The binder covered a largely nonpolar surface on the chi subunit of DNA polymerase III from Rhodocyclales. The surface ran from a helical tryptophan, through a loop bearing leucine and phenylalanine, to a proline-rich stretch with a glutamate. The 65-residue minibinder laid two helices across it.

Target sequence: MTEVCFYHNAPDRLRVACVLAGKAHGNGRRIVVFAPDGGMARQFDQMLWTFTPLAFVPHVAATSPLAAETPVVIGTQFEGLPHDDVLINLGDDLPAGFERYRLVIEIVGRSDPERQAARGRYRAYQGRGCALRAHDLAQRSGE

Starting binder: LIAEIEATIAHPKEQLAINSQHLRNFARAAGGRAPKEVAKAERGERGFKRYIRRLERRLEREKAQ

Structures and binding changes alike were computed rather than measured, with each variant's interface judged by a structure prediction model. Every mutation was made in the binder, on the best design so far, and was compared with that design.

## Candidate 1: Tyr51 to Asn

Tyr51, on the second helix, lay against target Pro58, Thr70 and Pro71 and hydrogen-bonded to Thr70. With Asn there, predicted binding was greatly reduced. The model could not place the binder reliably, perhaps because a short amide cannot cover prolines as a ring does. Tyr51 stayed.

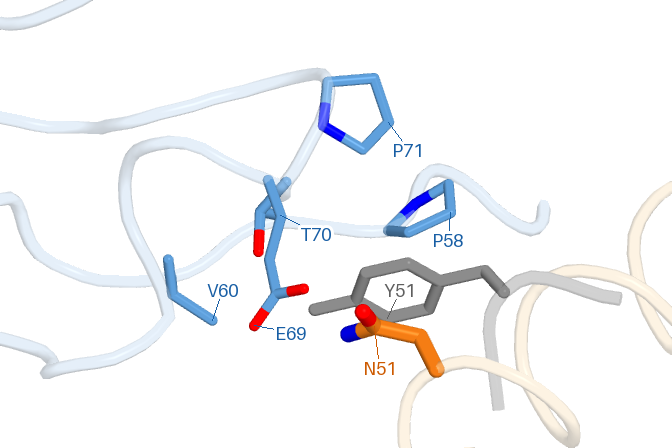
Tyr51 to Asn near target Pro58, Thr70 and Pro71, with the old side chain gray, the new one orange and target residues blue. In every panel, a dashed line is a polar contact in that particular model; a bond that most other predictions lack is treated as absent in the text.

## Candidate 2: Gln15 to Lys

Gln15, on the first helix, rested on target Trp49. Changing it to Lys left predicted binding essentially unchanged. Lys touched the same tryptophan, probably because both side chains offer methylene groups to the ring. The mutation was not kept.

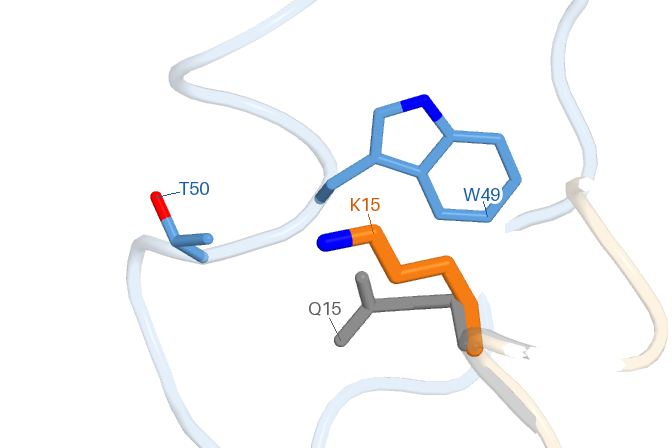
Gln15 to Lys beside target Trp49 and Thr50.

## Candidate 3: Gln15 to Lys, Asn19 to Lys, Leu23 to Phe

Along the first helix, Gln15 touched target Trp49, Asn19 met Phe56 and hydrogen-bonded to the Ala55 backbone, and Leu23 contacted Leu54 and Phe56. The triple mutant outperformed the starting design in silico and was carried forward.

Lys19 hydrogen-bonded to the backbone of target Trp49, Thr52 and Ala55 while lying against Trp49 and Phe56. Lys15 and Phe23 kept their predecessors' partners, and binder His11 and Pro12 lost Trp49. An amine able to reach several backbone carbonyls and a broader nonpolar face at position 23 may both have helped, but neither was tested alone.

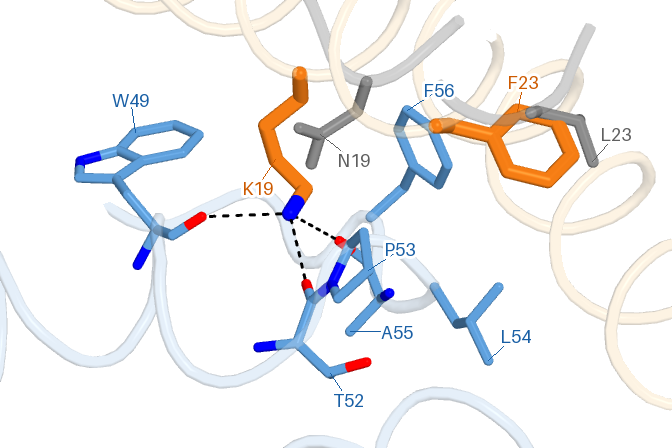
Asn19 to Lys and Leu23 to Phe against the target segment from Trp49 to Phe56.

## Candidate 4: Gly44 to Ala

Gly44, on the second helix, only grazed target Phe56. Predicted affinity was about the same with Ala. The added methyl group reached Phe56 but apparently buried too little to matter, and Gly44 remained.

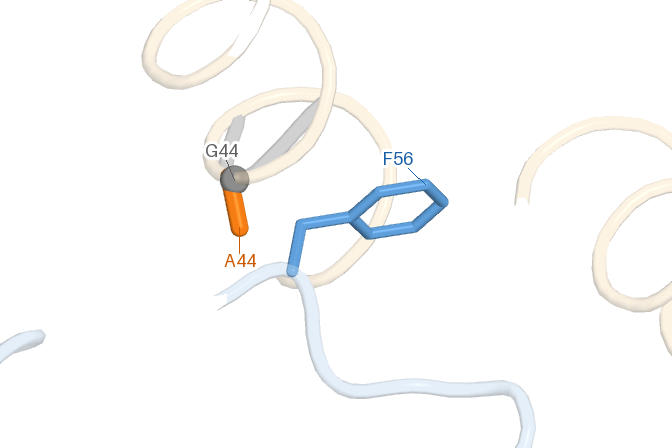
Gly44 to Ala beside target Phe56.

## Candidate 5: Glu45 to Lys

Neighbouring Glu45 also lay against target Phe56. Reversing its charge made no appreciable difference to predicted binding. Lys kept the contact, suggesting that the aliphatic stem mattered more than the charged tip. Glu45 was retained.

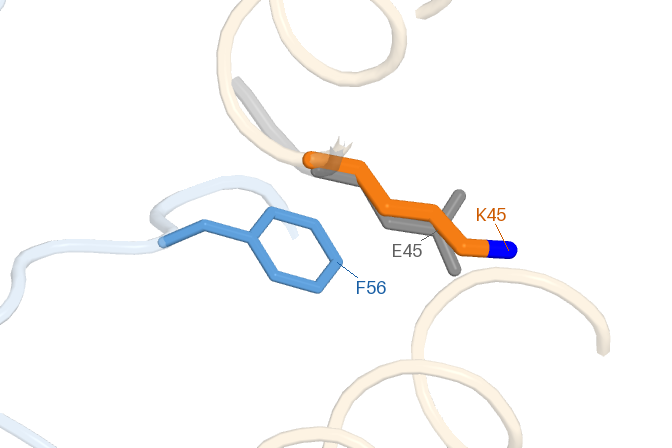
Glu45 to Lys beside target Phe56.

## Candidate 6: Phe23 to His

Phe23 sat against target Leu54 and Phe56. The modelled interface deteriorated sharply with His, which lost Phe56 and hardly reached Leu54. Binder Phe48 also lost target Val57, although His11 and Lys19 gained contacts. A smaller, polar ring was probably a poor match for this oily patch, and Phe23 stayed.

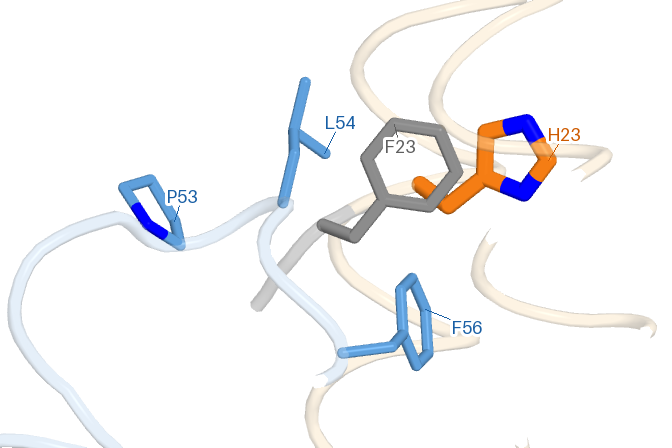
Phe23 to His near target Pro53, Leu54 and Phe56.

## Candidate 7: Phe26 to Met

Phe26, a turn further along the first helix, covered target Pro53 and Leu54. The Met variant underperformed in silico and was dropped. It held Pro53 but lost Leu54, suggesting that a flexible chain spanned the pair less well than a flat ring.

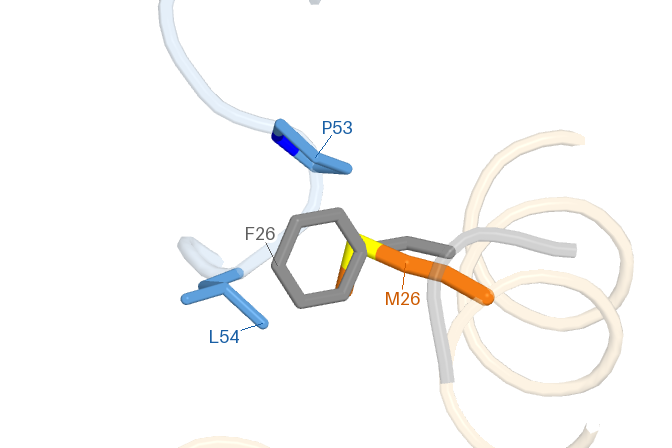
Phe26 to Met beside target Pro53 and Leu54.

## Candidate 8: Leu55 to Val

Leu55, on the second helix, touched target Leu66 and Glu69. Val was predicted to stabilize the complex, and this became the best design so far. It contacted only Leu66, which binder Ile5 and Ile9 now also reached, while His11 met target Trp49. The shorter side chain may have let the first helix settle closer.

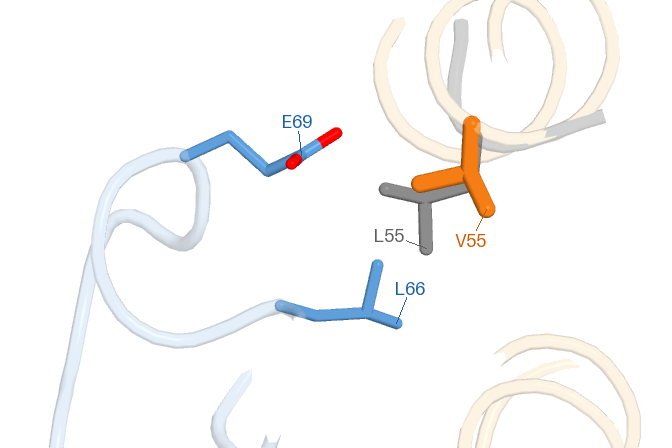
Leu55 to Val near target Leu66 and Glu69.

## Candidate 9: Leu16 to Phe, Lys19 to Phe, Val55 to Leu

Leu16 touched target Phe56, and Val55 touched Leu66. Lys19 lay on target Ala55 and Phe56 and hydrogen-bonded to the backbone of Trp49, Thr52, Pro53 and Ala55. Together, the mutations lowered predicted affinity drastically and were discarded.

No dependable binding arrangement emerged. Phe19 could not make the lysine's hydrogen bonds, two new rings may have crowded the site, and Leu55 undid the previous gain, but the loss could not be apportioned among them.

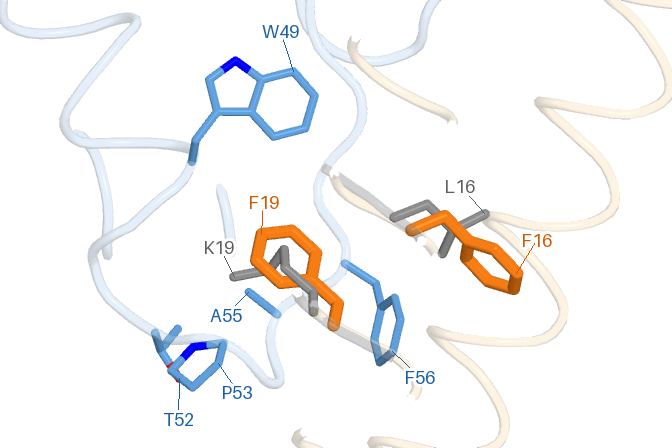
Lys19 to Phe and Leu16 to Phe near target Trp49, Thr52, Pro53, Ala55 and Phe56.

## Candidate 10: Tyr51 to Leu

Tyr51 still spanned target Pro58 and Pro71 and hydrogen-bonded to Thr70. Leu was predicted to destabilize the complex severely and was not adopted. The binder's position became uncertain, so nonpolar character alone seemed insufficient without the ring or hydroxyl.

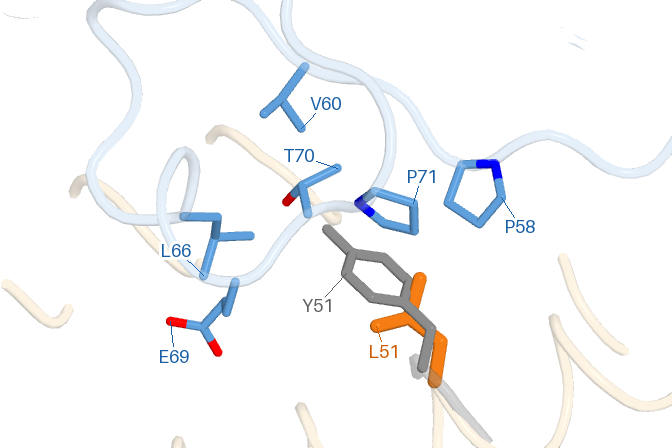
Tyr51 to Leu, laid onto the earlier design's pose, near target Pro58, Thr70 and Pro71.

## Candidate 11: Leu16 to Val

Leu16, on the first helix, leaned on target Phe56. Predicted binding was reduced with Val, so Leu16 stayed. Val still touched Phe56 and binder Phe26 gained target Pro53, but Lys19 lost its hydrogen bond to that proline. The shorter, beta-branched side chain may have fitted less snugly.

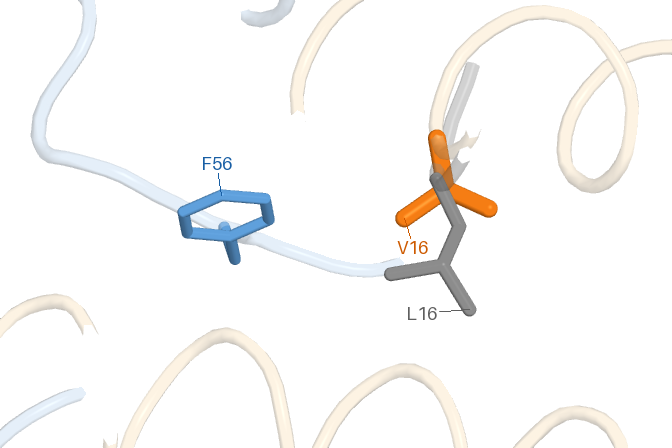
Leu16 to Val beside target Phe56.

## Candidate 12: Phe48 to Tyr

Phe48, on the second helix, nestled among target Trp49, Phe56, Val57 and Pro58. The Tyr variant underperformed in silico by a wide margin and was rejected. It kept the same partners, while binder Ile9 lost target Leu66, Lys19 lost its bond to Pro53, and Phe26 gained Pro53. These shifts hardly explain so large a drop; burying a hydroxyl in a nonpolar site is a plausible cause.

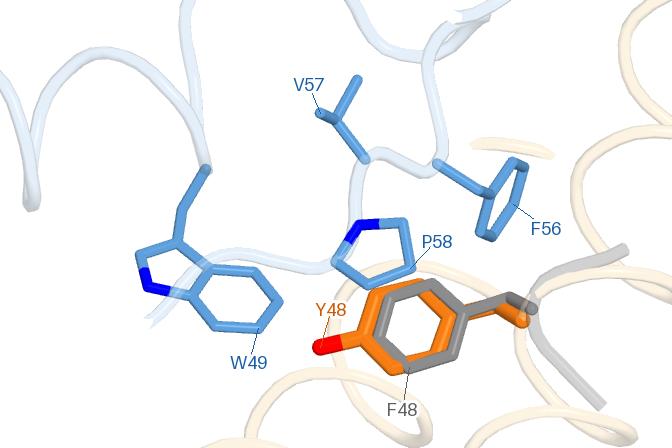
Phe48 to Tyr among target Trp49, Phe56, Val57 and Pro58.

## Candidate 13: Lys15 to Arg

Lys15 lay across target Trp49. With Arg, the modelled interface was neither appreciably better nor worse. Arg kept that contact and binder Thr8 reached target Val60. Like Gln and Lys, it probably offered enough length to rest on the ring. Lys15 was retained.

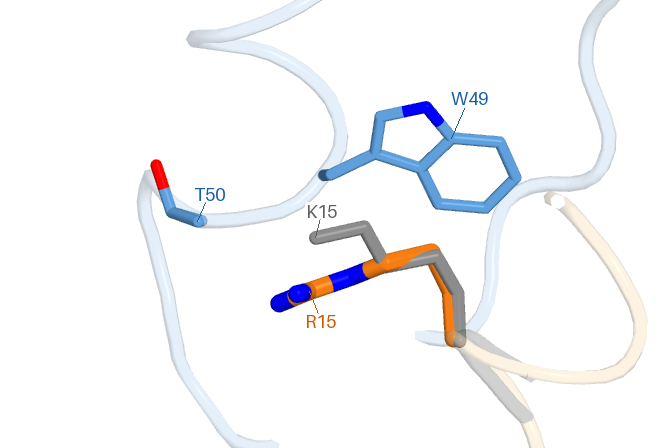
Lys15 to Arg beside target Trp49 and Thr50.

## Candidate 14: Gly44 to Asn

Gly44 lay at the very edge of contact with target Phe56. Predicted affinity was lower with Asn, which was not kept. Asn met Phe56, while binder Lys19 lost its bond to the target Pro53 backbone. Since Ala had been tolerated, the amide's bulk or polarity was the likely cost.

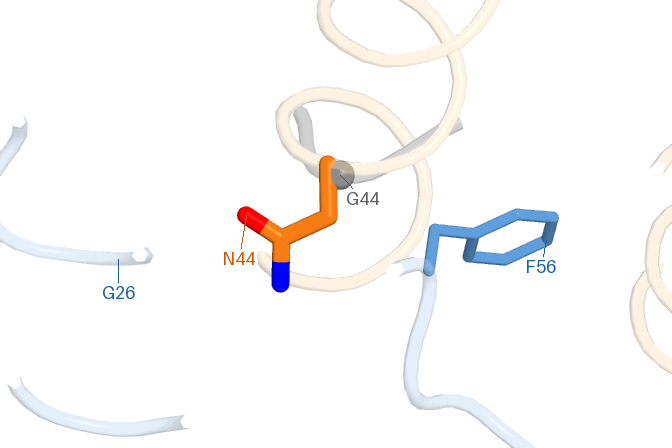
Gly44 to Asn near target Phe56 and Gly26.

## Candidate 15: Tyr51 to Thr

Tyr51 provided a ring for target Pro58 and Pro71 and a hydrogen bond to Thr70. Predicted binding fell steeply with Thr, and Tyr51 remained. Again the model found no convincing placement. Thr has a hydroxyl but, like Asn and Leu, presumably lacked tyrosine's reach and flat face.

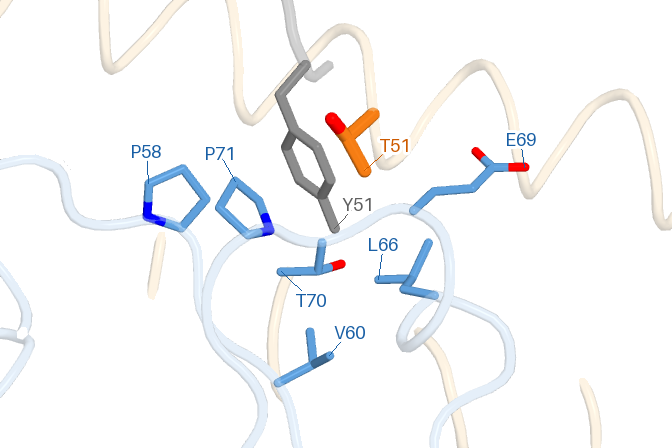
Tyr51 to Thr near target Pro58, Thr70 and Pro71.

## Candidate 16: Leu1 to Ile, Phe26 to Lys, Ala41 to Tyr

Leu1, at the binder's N-terminus, brushed target Pro65, while Phe26 and second-helix Ala41 both touched Leu54. The modelled interface deteriorated greatly, and the mutations were set aside.

Ile1 met target Pro65, Tyr41 contacted Leu54 and Phe56, and Lys26 found no stable partner. Binder Thr8 gained target Val60, but Phe23 lost Phe56 and Phe48 lost Val57. Losing the ring at position 26 and crowding by Tyr41 were both possible causes, and this candidate could not separate them.

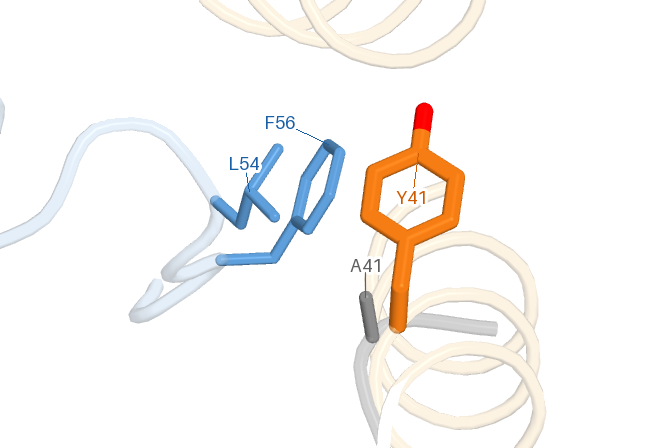
Ala41 to Tyr beside target Leu54 and Phe56.

## Candidate 17: Pro12 to Asn

Pro12, within the first helix, touched target Trp49. Predicted binding improved with Asn, which was carried forward. Asn12 kept that contact, and binder Leu1, Lys19 and Phe26 gained target Pro65, Trp49 and Pro53, respectively. Binder Ile9 and His11 lost their contacts, and Lys19 its bond to Pro53. This exchange gave no clear explanation, though replacing proline restores a backbone NH and may have relaxed the helix.

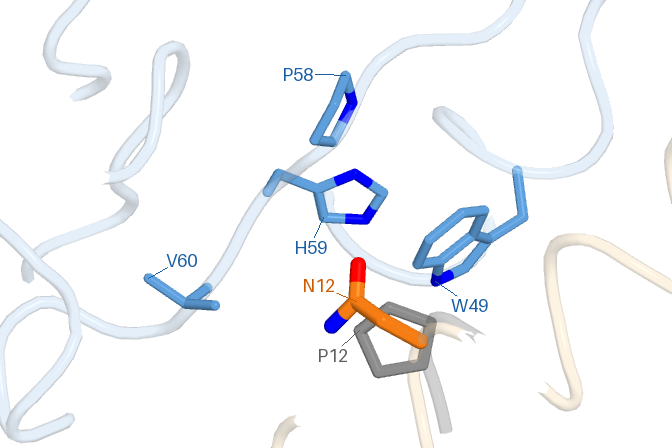
Pro12 to Asn near target Trp49, Pro58, His59 and Val60.

## Candidate 18: Glu37 to Phe

Glu37, on the second helix, scarcely reached target Leu54. Predicted affinity was practically unchanged with Phe. The ring did settle against Leu54, but perhaps added little at a residue already covered by binder Phe23, Phe26 and Ala41. Glu37 stayed.

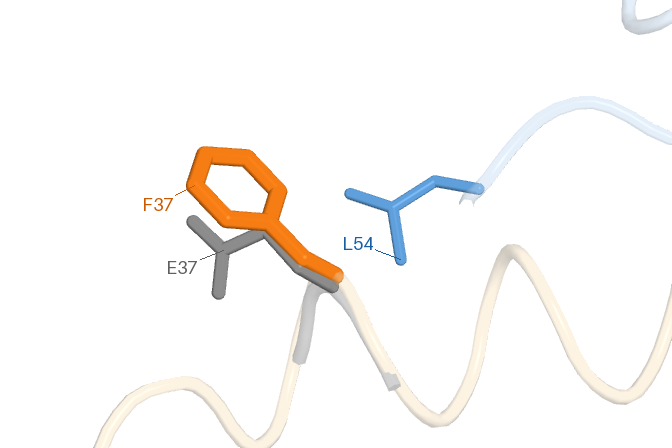
Glu37 to Phe beside target Leu54.

## What the target wants

The best design overall was candidate 17, combining Pro12 to Asn, Gln15 to Lys, Asn19 to Lys, Leu23 to Phe and Leu55 to Val. Its interface was confidently modelled, and it far outperformed the starting design in silico.

Final binder: LIAEIEATIAHNKEKLAIKSQHFRNFARAAGGRAPKEVAKAERGERGFKRYIRRVERRLEREKAQ

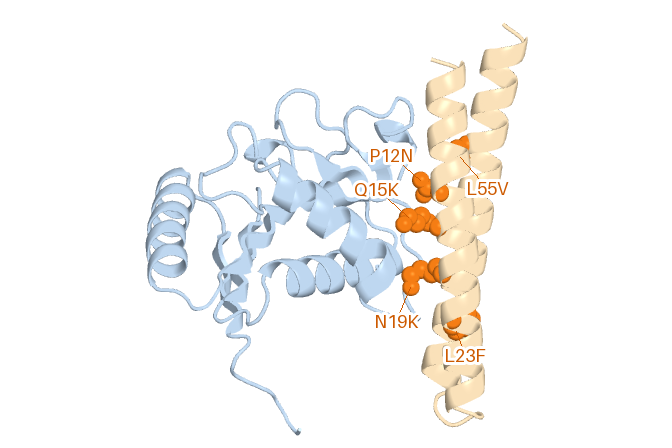
The final complex, with the target pale blue, the binder pale orange and side chains that differ from the start as orange spheres.

The predictions favored an interface carried by aromatic binder residues: Tyr51 against target Pro58, Thr70 and Pro71; Phe48 among Trp49 and Phe56 to Pro58; and Phe23 and Phe26 over the Pro53 to Phe56 loop. They preferred Leu to Val at binder position 16, Val to Leu at 55, and Asn to Pro at 12. Lys19, hydrogen-bonded to the target backbone, belonged to the favored combination, though its own contribution was never isolated. Binder Arg58 formed a salt bridge with target Glu69 in both the starting and final models but was not varied.

Binder positions 15 and 45 tolerated the long polar or charged side chains tried, position 44 suited Gly or Ala, and an extra ring at 37 brought no predicted gain. The predictions argued against smaller, nonaromatic residues at 51, added polarity at 23 or 48, Met in place of the ring at 26, and an amide at 44.